Editing a minibinder against a bacterial DUF1573 domain-containing protein

Target sequence: MKIRLLILLPLCVWLTACSGGDTTAPEVDPSIIKNPHSAAGYDESLPMPRIVFDKQQHDFGRLTANESISYSFRFRNAGNADLVISRCEASCGCTVADYPRHRIKPGEEGYVTITFSSAGKSGQQVQEVTVLSNSQPARTKLRVLAQVGR

Starting binder: DEKEEVEKLIKELEKAGNKYFAKNFQILFDSDDDQAINLYESIKEEFEKYPLSPEVRKLIEKLLKLFEKRIKKIEEKERRKQ

Predicted starting complex, target first:
């Protein structure tokens, strides 16, 4: 889990303002928000793409000071609507080598490939990539670890 | 101008209780050109699938029309690279 930071106690976390706010929806009939036609057999969910990675952290282990190495993070669209990755943002020292640029259907898998370069680095390295998508939540963090020699 | 109108409409859409479409228009608004067409088409497809209140439909239609200009510019730019 991530650290989600903090938030993880989660889910909930959630959890913070929940208590302070009654930001939850009122006790009104949720069918107002939902499509009455789609409720014929019962509720169809609202469109909700959802990116889920098999793992969100990878350790490259020990590297020498002039290596470039890649890892592909596999994900699935676990939602009920098309997933679109709008961009990926990488911290200094790694780059996003590839991600799917097409719409990813429900149940379809894809990969986000990250390249780490050890040039100019030494010691323990932790680099982050944020995947931005139309998923909820819209931001998913991936981490790569390496020990750069010397 | 148009950017301010888009932001206003997204806020109105969120206030009207439709967080899915509001968030997706925000993602489209912030997106790079290379994903903008995919995001726009995804929004249009979902809009056609779900009956929505007339108020929400009107807001979404306005937003789709505003973004259509950007999509056309992207398509024209791609043609010129040929």
């Amino acid at each position: 889990m991530k650290i989600r930071l903090l938030i993880l106690l989660p889910l909930c976390v959630w959890l913070t303002a929940c208590s302070g706010g009654d930001t939850t929806a009122p006790e009104v009939d949720p069918s107002i928000i939902k499509n009455p036609h789609s409720a014929a057999g019962y509720d169809e969910s609202l469109p909700m793409p959802r990116i889920v990675f098999d793992k969100q952290q990878h350790d490259f282990g020990r590297l020498t000071a002039n290596e470039s190495i890649s890892y592909s993070f596999r994900f699935r669209n676990a939602g009920n609507a098309d997933l679109v990755i709008s961009r990926c943002e990488a911290s200094c020292g790694c780059t996003v080598a590839d991600y799917p640029r097409h719409r990813i259907k429900p149940g379809e898998e894809g990969y986000v490939t990250i390249t780490f370069s050890s040039a100019g680095k030494s010691g323990q390295q932790v680099q982050e990539v944020t995947v931005l998508s139309n998923s909820q939540p819209a931001r998913t963090k991936l981490r790569v670890l390496a020990q750069v020699g010397r | 101008d148009e950017k301010e109108e888009v932001e206003k409409l997204i806020k109105e859409l969120e206030k009207a209780g439709n967080k899915y479409f509001a968030k997706n228009f925000q993602i489209l608004f912030d997106s790079d050109d290379d994903q903008a067409i995919n995001l726009y088409e995804s929004i249009k497809e979902e809009f056609e699938k779900y009956p929505l209140s007339p108020e929400v439909r009107k807001l979404i239609e306005k937003l789709l029309k505003l973004f259509e200009k950007r999509i056309k510019k992207i398509e024209e730019k791609e043609r010129r690279k040929q």

Every structure here is computed rather than measured, as is each verdict on whether an edit strengthens, weakens or preserves binding.

Q: Is the Glu45→Tyr design predicted to bind the target worse?

A: Yes, worse. In the binder's third helix, Glu45 forms a salt bridge with target Arg103, despite lying near the like-charged target Asp82. With tyrosine, the binder cannot be placed reliably. Losing the charge pair, adding bulk, or both may be responsible.

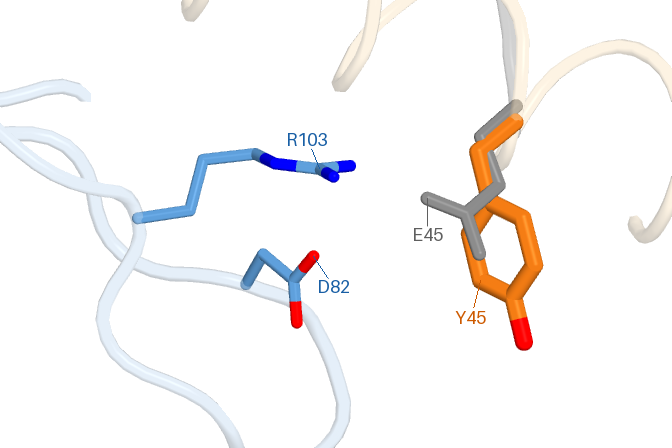
Glu45→Tyr beside target Asp82 and Arg103, with the old side chain gray, the new one orange and target residues blue. These views use one predicted model apiece and draw its polar contacts as dashes; a bond that most other predictions lack is treated as absent in the text.

Q: Can the Asp32→Glu design out-bind the baseline in the predictions?

A: No, it ties. Binder Asp32, in a loop, only grazes target Arg87, and the longer glutamate finds no lasting partner. There seems little here to lose.

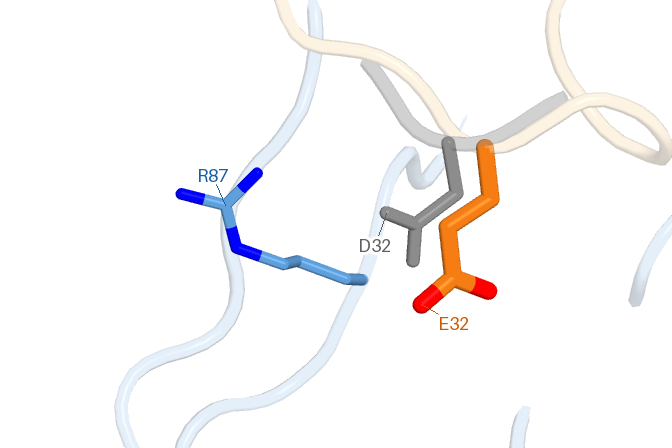
Asp32→Glu with target Arg87.

Q: Is predicted binding lower or higher after Tyr20→Lys?

A: Lower. Tyr20, in the binder's second helix, rests against target Pro47 and Pro49. Lysine leaves the binder's placement uncertain. Aromatic rings pair well with prolines, and a flexible, charged chain is probably a poor substitute.

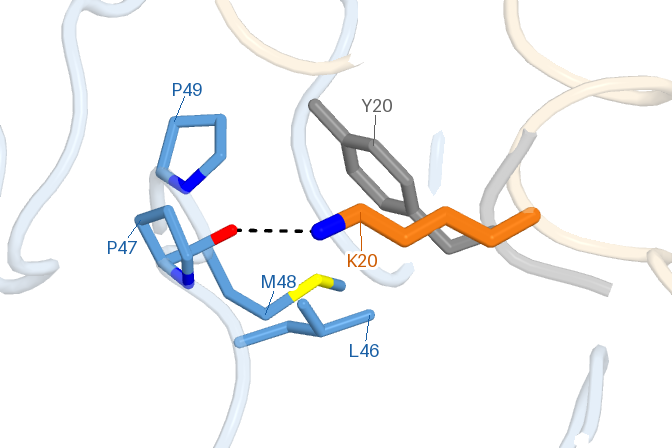
Tyr20→Lys with target Leu46, Pro47, Met48 and Pro49.

Q: Is the Ser42→Ala design expected to be a stronger binder?

A: Yes, much stronger, and it becomes the baseline. Ser42, in the binder's third helix, skims target Asp82, Arg103 and Asn134; alanine skims target Val84 and Arg103. Binder Glu46 gains contact with target Ala81, while binder Gln35 and Tyr50 lose hydrogen bonds to the target backbone. These shifts hardly explain so large a gain. Alanine may help by favoring the helix and removing a poorly partnered hydroxyl.

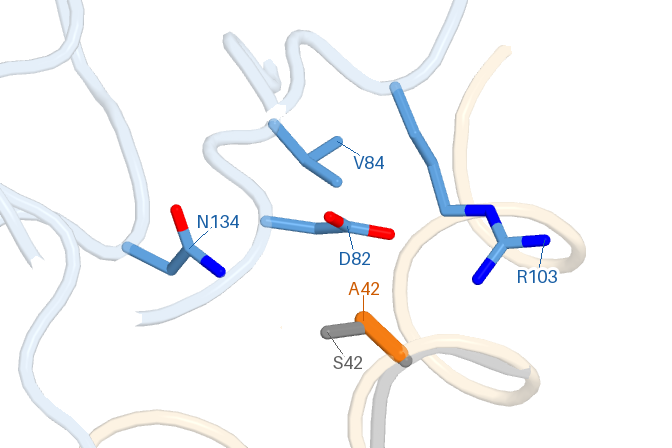
Ser42→Ala with target Asp82, Val84, Arg103 and Asn134.

Q: If we swap in Leu39→Thr, does the modelled binder hold on any differently?

A: Yes, its predicted hold is far weaker. Leu39, in the binder's third helix, makes a hydrophobic contact with target Val84. With threonine, no dependable arrangement of the complex emerges. Being shorter, more polar and less suited to helices, it probably cannot maintain that contact.

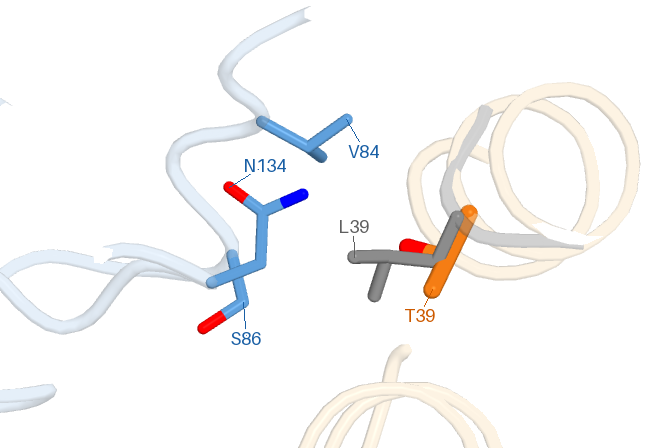
Leu39→Thr with target Val84, Ser86 and Asn134.

Q: Does the Glu46→Gln design hold the target more tightly in the model?

A: Seemingly yes, by a wide margin, and the edit joins the baseline. Glu46, in the binder's third helix, lies against target Pro47 and Ala81. Glutamine instead hydrogen-bonds to the backbone of target Pro47. Its amide can donate a hydrogen bond, which a charged glutamate cannot, and this plausibly contributes.

The interface also rearranges. Binder Tyr20 trades target Pro47 and Pro49 for Met48 and a hydrogen bond to the Asn134 backbone. Binder Lys23 reaches target Ala138, and binder Asn24 loses its hydrogen bond to target Asn134.

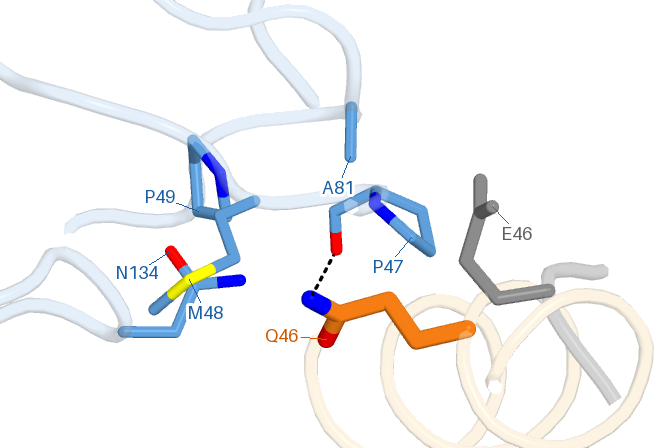
Glu46→Gln with target Pro47, Met48, Pro49, Ala81 and Asn134.

Q: Is the Lys23→Glu design expected to bind worse?

A: No, about equally, so the baseline stands. In the binder's second helix, either residue touches target Ala138, and glutamate adds a salt bridge to target Arg139. Elsewhere, binder Gln35 and Leu39 gain contacts, but binder Asp34 loses its salt bridge to target Arg101. The changes may cancel out.

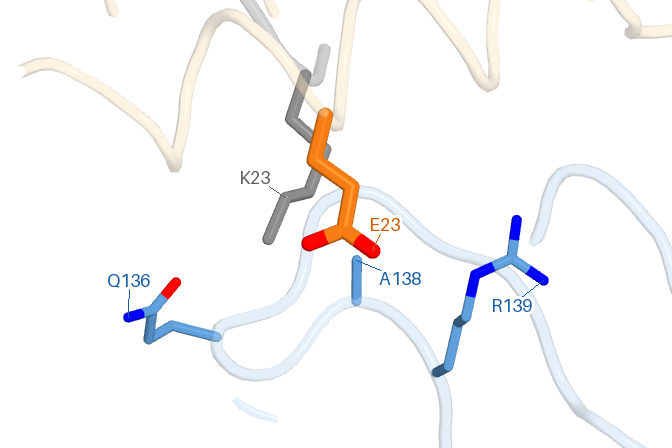
Lys23→Glu with target Gln136, Ala138 and Arg139.

Q: Can the Asp30→Glu design beat the baseline's predicted binding?

A: No, it draws level. Both acids, in the binder's second helix, merely brush target Arg87. The extra length does not turn a nearby opposite charge into a salt bridge.

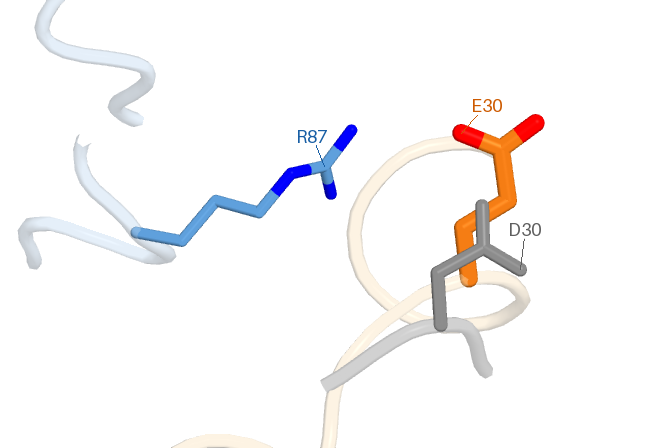
Asp30→Glu with target Arg87.

Q: Does computed binding fall or rise after Tyr50→Trp?

A: It rises, and this design becomes the baseline. Tyr50, in a binder loop, leans on target Leu46 and Pro47. Tryptophan keeps those contacts, extends to target Ile32 and Met48, and hydrogen-bonds to the Pro47 backbone. Its larger ring system likely covers this hydrophobic patch more fully.

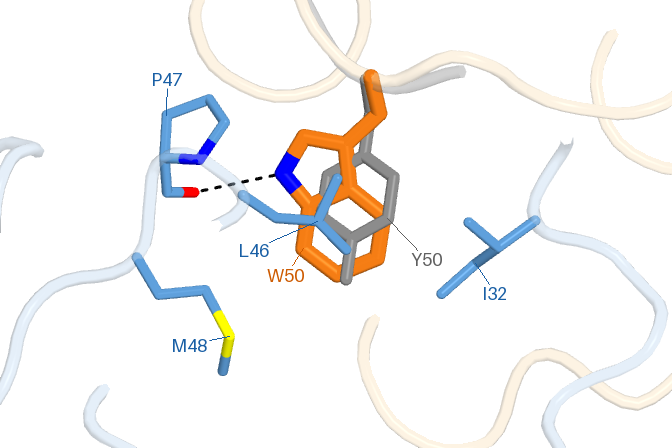
Tyr50→Trp with target Ile32, Leu46, Pro47 and Met48, the old binder overlaid on the new pose.

Q: Is the Ile27→Met design predicted to be a stronger binder?

A: No, it binds about as well and is not kept. Ile27, in the binder's second helix, meets target Leu132. The longer methionine also reaches target Ser86, Ser133 and Asn134, and binder Asp32, Asn38 and Glu41 gain contacts along target Arg101 to Arg103. Why this brings no benefit is unclear.

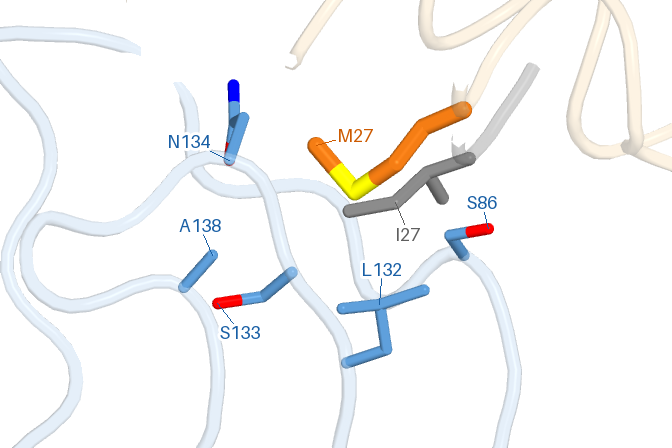
Ile27→Met with target Ser86, Leu132, Ser133, Asn134 and Ala138.

Q: If we swap in Leu52→Phe, does the predicted hold change?

A: Not really; it is much as before. Binder Leu52, in a loop, has only glancing contact with target Ser31 and Ile33, and phenylalanine has none that persists. Elsewhere, binder Ser31 gains a hydrogen bond to target Ser86. A larger ring apparently offers little without a surface to cover.

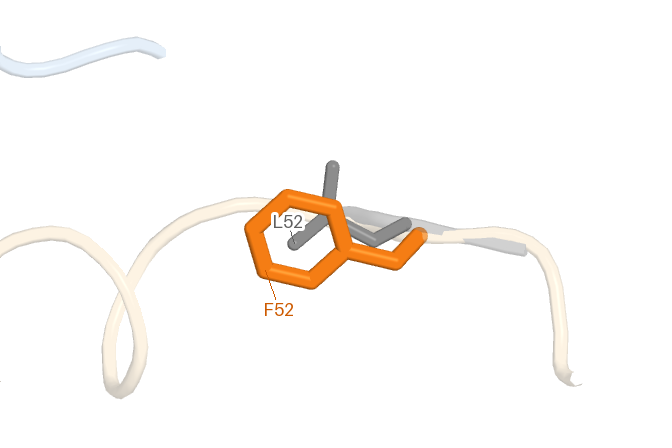
Leu52→Phe, the old binder overlaid on the new pose, with no target residue close enough to draw.

Q: Does the Val56→Ile design grip more tightly in the model?

A: Seemingly not; its grip stays similar. Val56, in the binder's fourth helix, sits against target Ser31. Isoleucine does not keep that contact, while binder Glu41 gains a salt bridge to target Arg103. The valine's contact may be minor, or its loss offset.

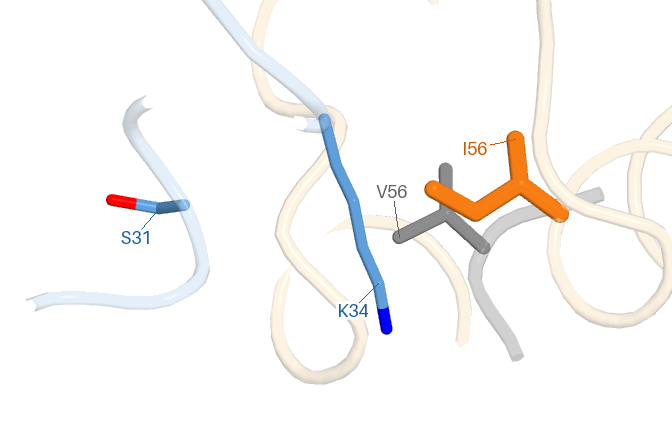
Val56→Ile with target Ser31 and Lys34.

Q: Is the Tyr20→Ser design predicted to bind worse?

A: Yes, worse. In this baseline, binder Tyr20 lies against target Met48 and Gln136 and hydrogen-bonds to the Asn134 backbone. Serine only just reaches Met48, the binder shifts, and binder Asn24 loses contact with target Asn134. Together with the lysine result, this suggests that the position needs tyrosine's ring and reach, not simply a polar group.

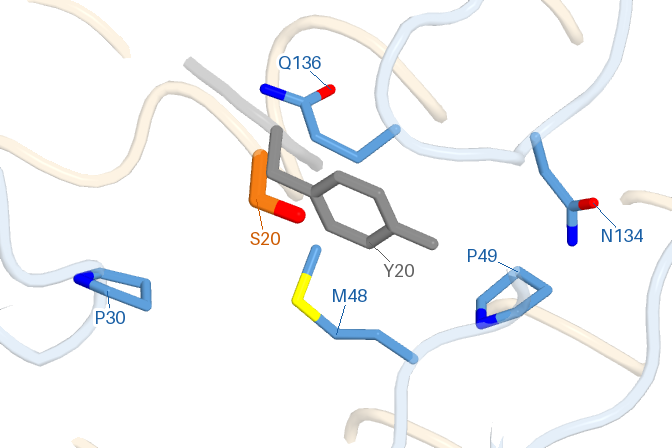
Tyr20→Ser with target Pro30, Met48, Pro49, Asn134 and Gln136.

Q: Can the Asn38→Pro design out-bind the baseline, as computed?

A: No, it ties. Asn38, in the binder's third helix, contacts target Val84 and Arg103 and hydrogen-bonds to the Arg101 backbone. Proline retains only Val84. New contacts, binder Leu39 with target Ser86 and a salt bridge from binder Glu41 to target Arg103, may compensate. Proline often disrupts helices, so this tolerance deserves caution.

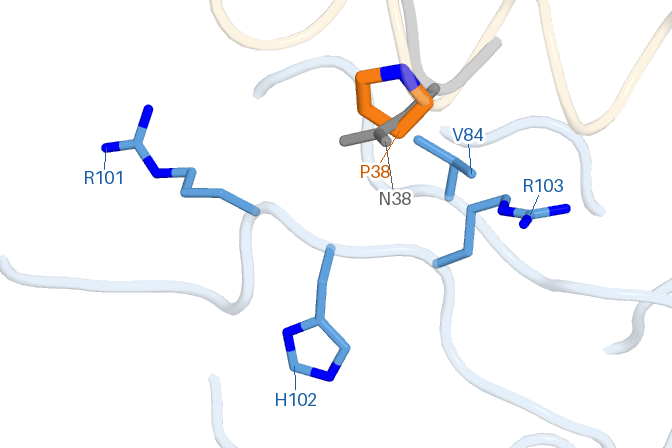
Asn38→Pro with target Val84, Arg101, His102 and Arg103.

Q: Is expected binding lower or higher after Gly17→Thr?

A: Lower. Gly17, in a binder loop, lightly touches target Asp29, Pro30 and Ser31, while threonine makes no consistent contact. Such faint contacts explain little; the loop may need glycine's small size or backbone freedom.

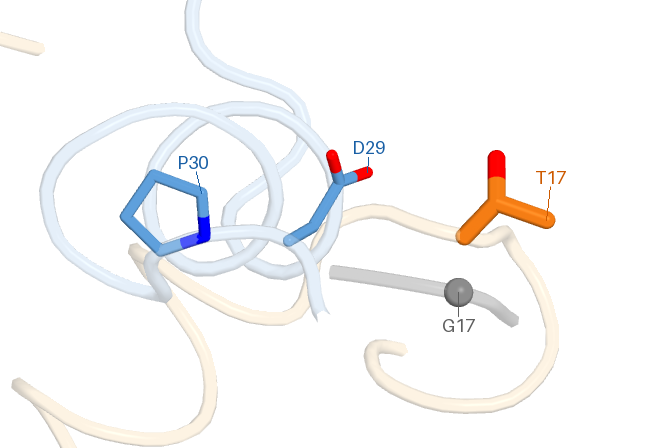
Gly17→Thr with target Asp29 and Pro30.

Q: Is the Gln35→Val design a stronger binder in the predictions?

A: No, it binds about as well, and the baseline is unchanged. Gln35, in the binder's third helix, lies against target Ser86 and Arg101 and hydrogen-bonds to the Ile85 backbone. Valine keeps the packing without the hydrogen bond, which therefore looks dispensable.

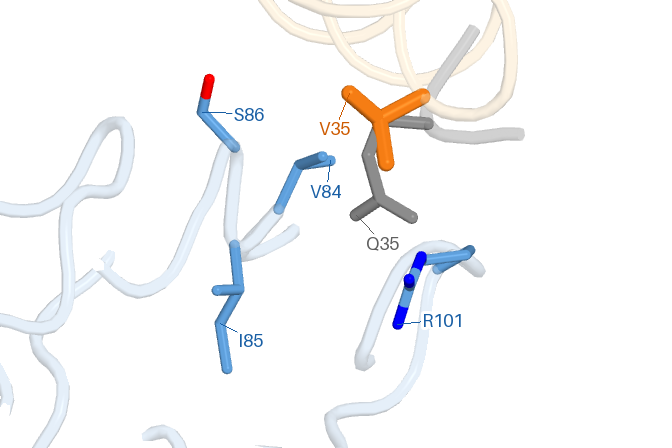
Gln35→Val with target Val84, Ile85, Ser86 and Arg101.

The best design overall carries Ser42→Ala + Glu46→Gln + Tyr50→Trp. It is predicted to bind far better than the starting binder, with a confidently modelled interface.

Final binder: DEKEEVEKLIKELEKAGNKYFAKNFQILFDSDDDQAINLYEAIKEQFEKWPLSPEVRKLIEKLLKLFEKRIKKIEEKERRKQ

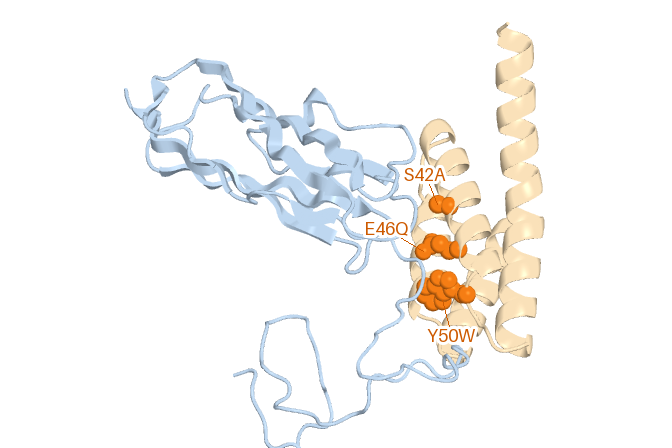
The final complex, with the target pale blue, the binder pale orange and the side chains that differ from the start as orange spheres.

For this target, the predictions favor aromatic residues around its Leu46 to Met48 loop: tryptophan at binder position 50, and tyrosine at 20, which also reaches target Asn134. They favor a neutral hydrogen-bond donor, glutamine, at binder position 46, facing the target's Pro47 backbone. Along the same helix, they prefer hydrophobic leucine at 39 against target Val84, small, nonpolar alanine at 42, and glutamate at 45 paired with target Arg103.

They argue against lysine or serine at binder position 20, threonine at 39 or in place of Gly17, and tyrosine at 45. Binder positions 23, 27, 30, 32, 35, 38, 52 and 56 each tolerate the substitution tried, without predicted gain, so an added contact or salt bridge should not be assumed to help.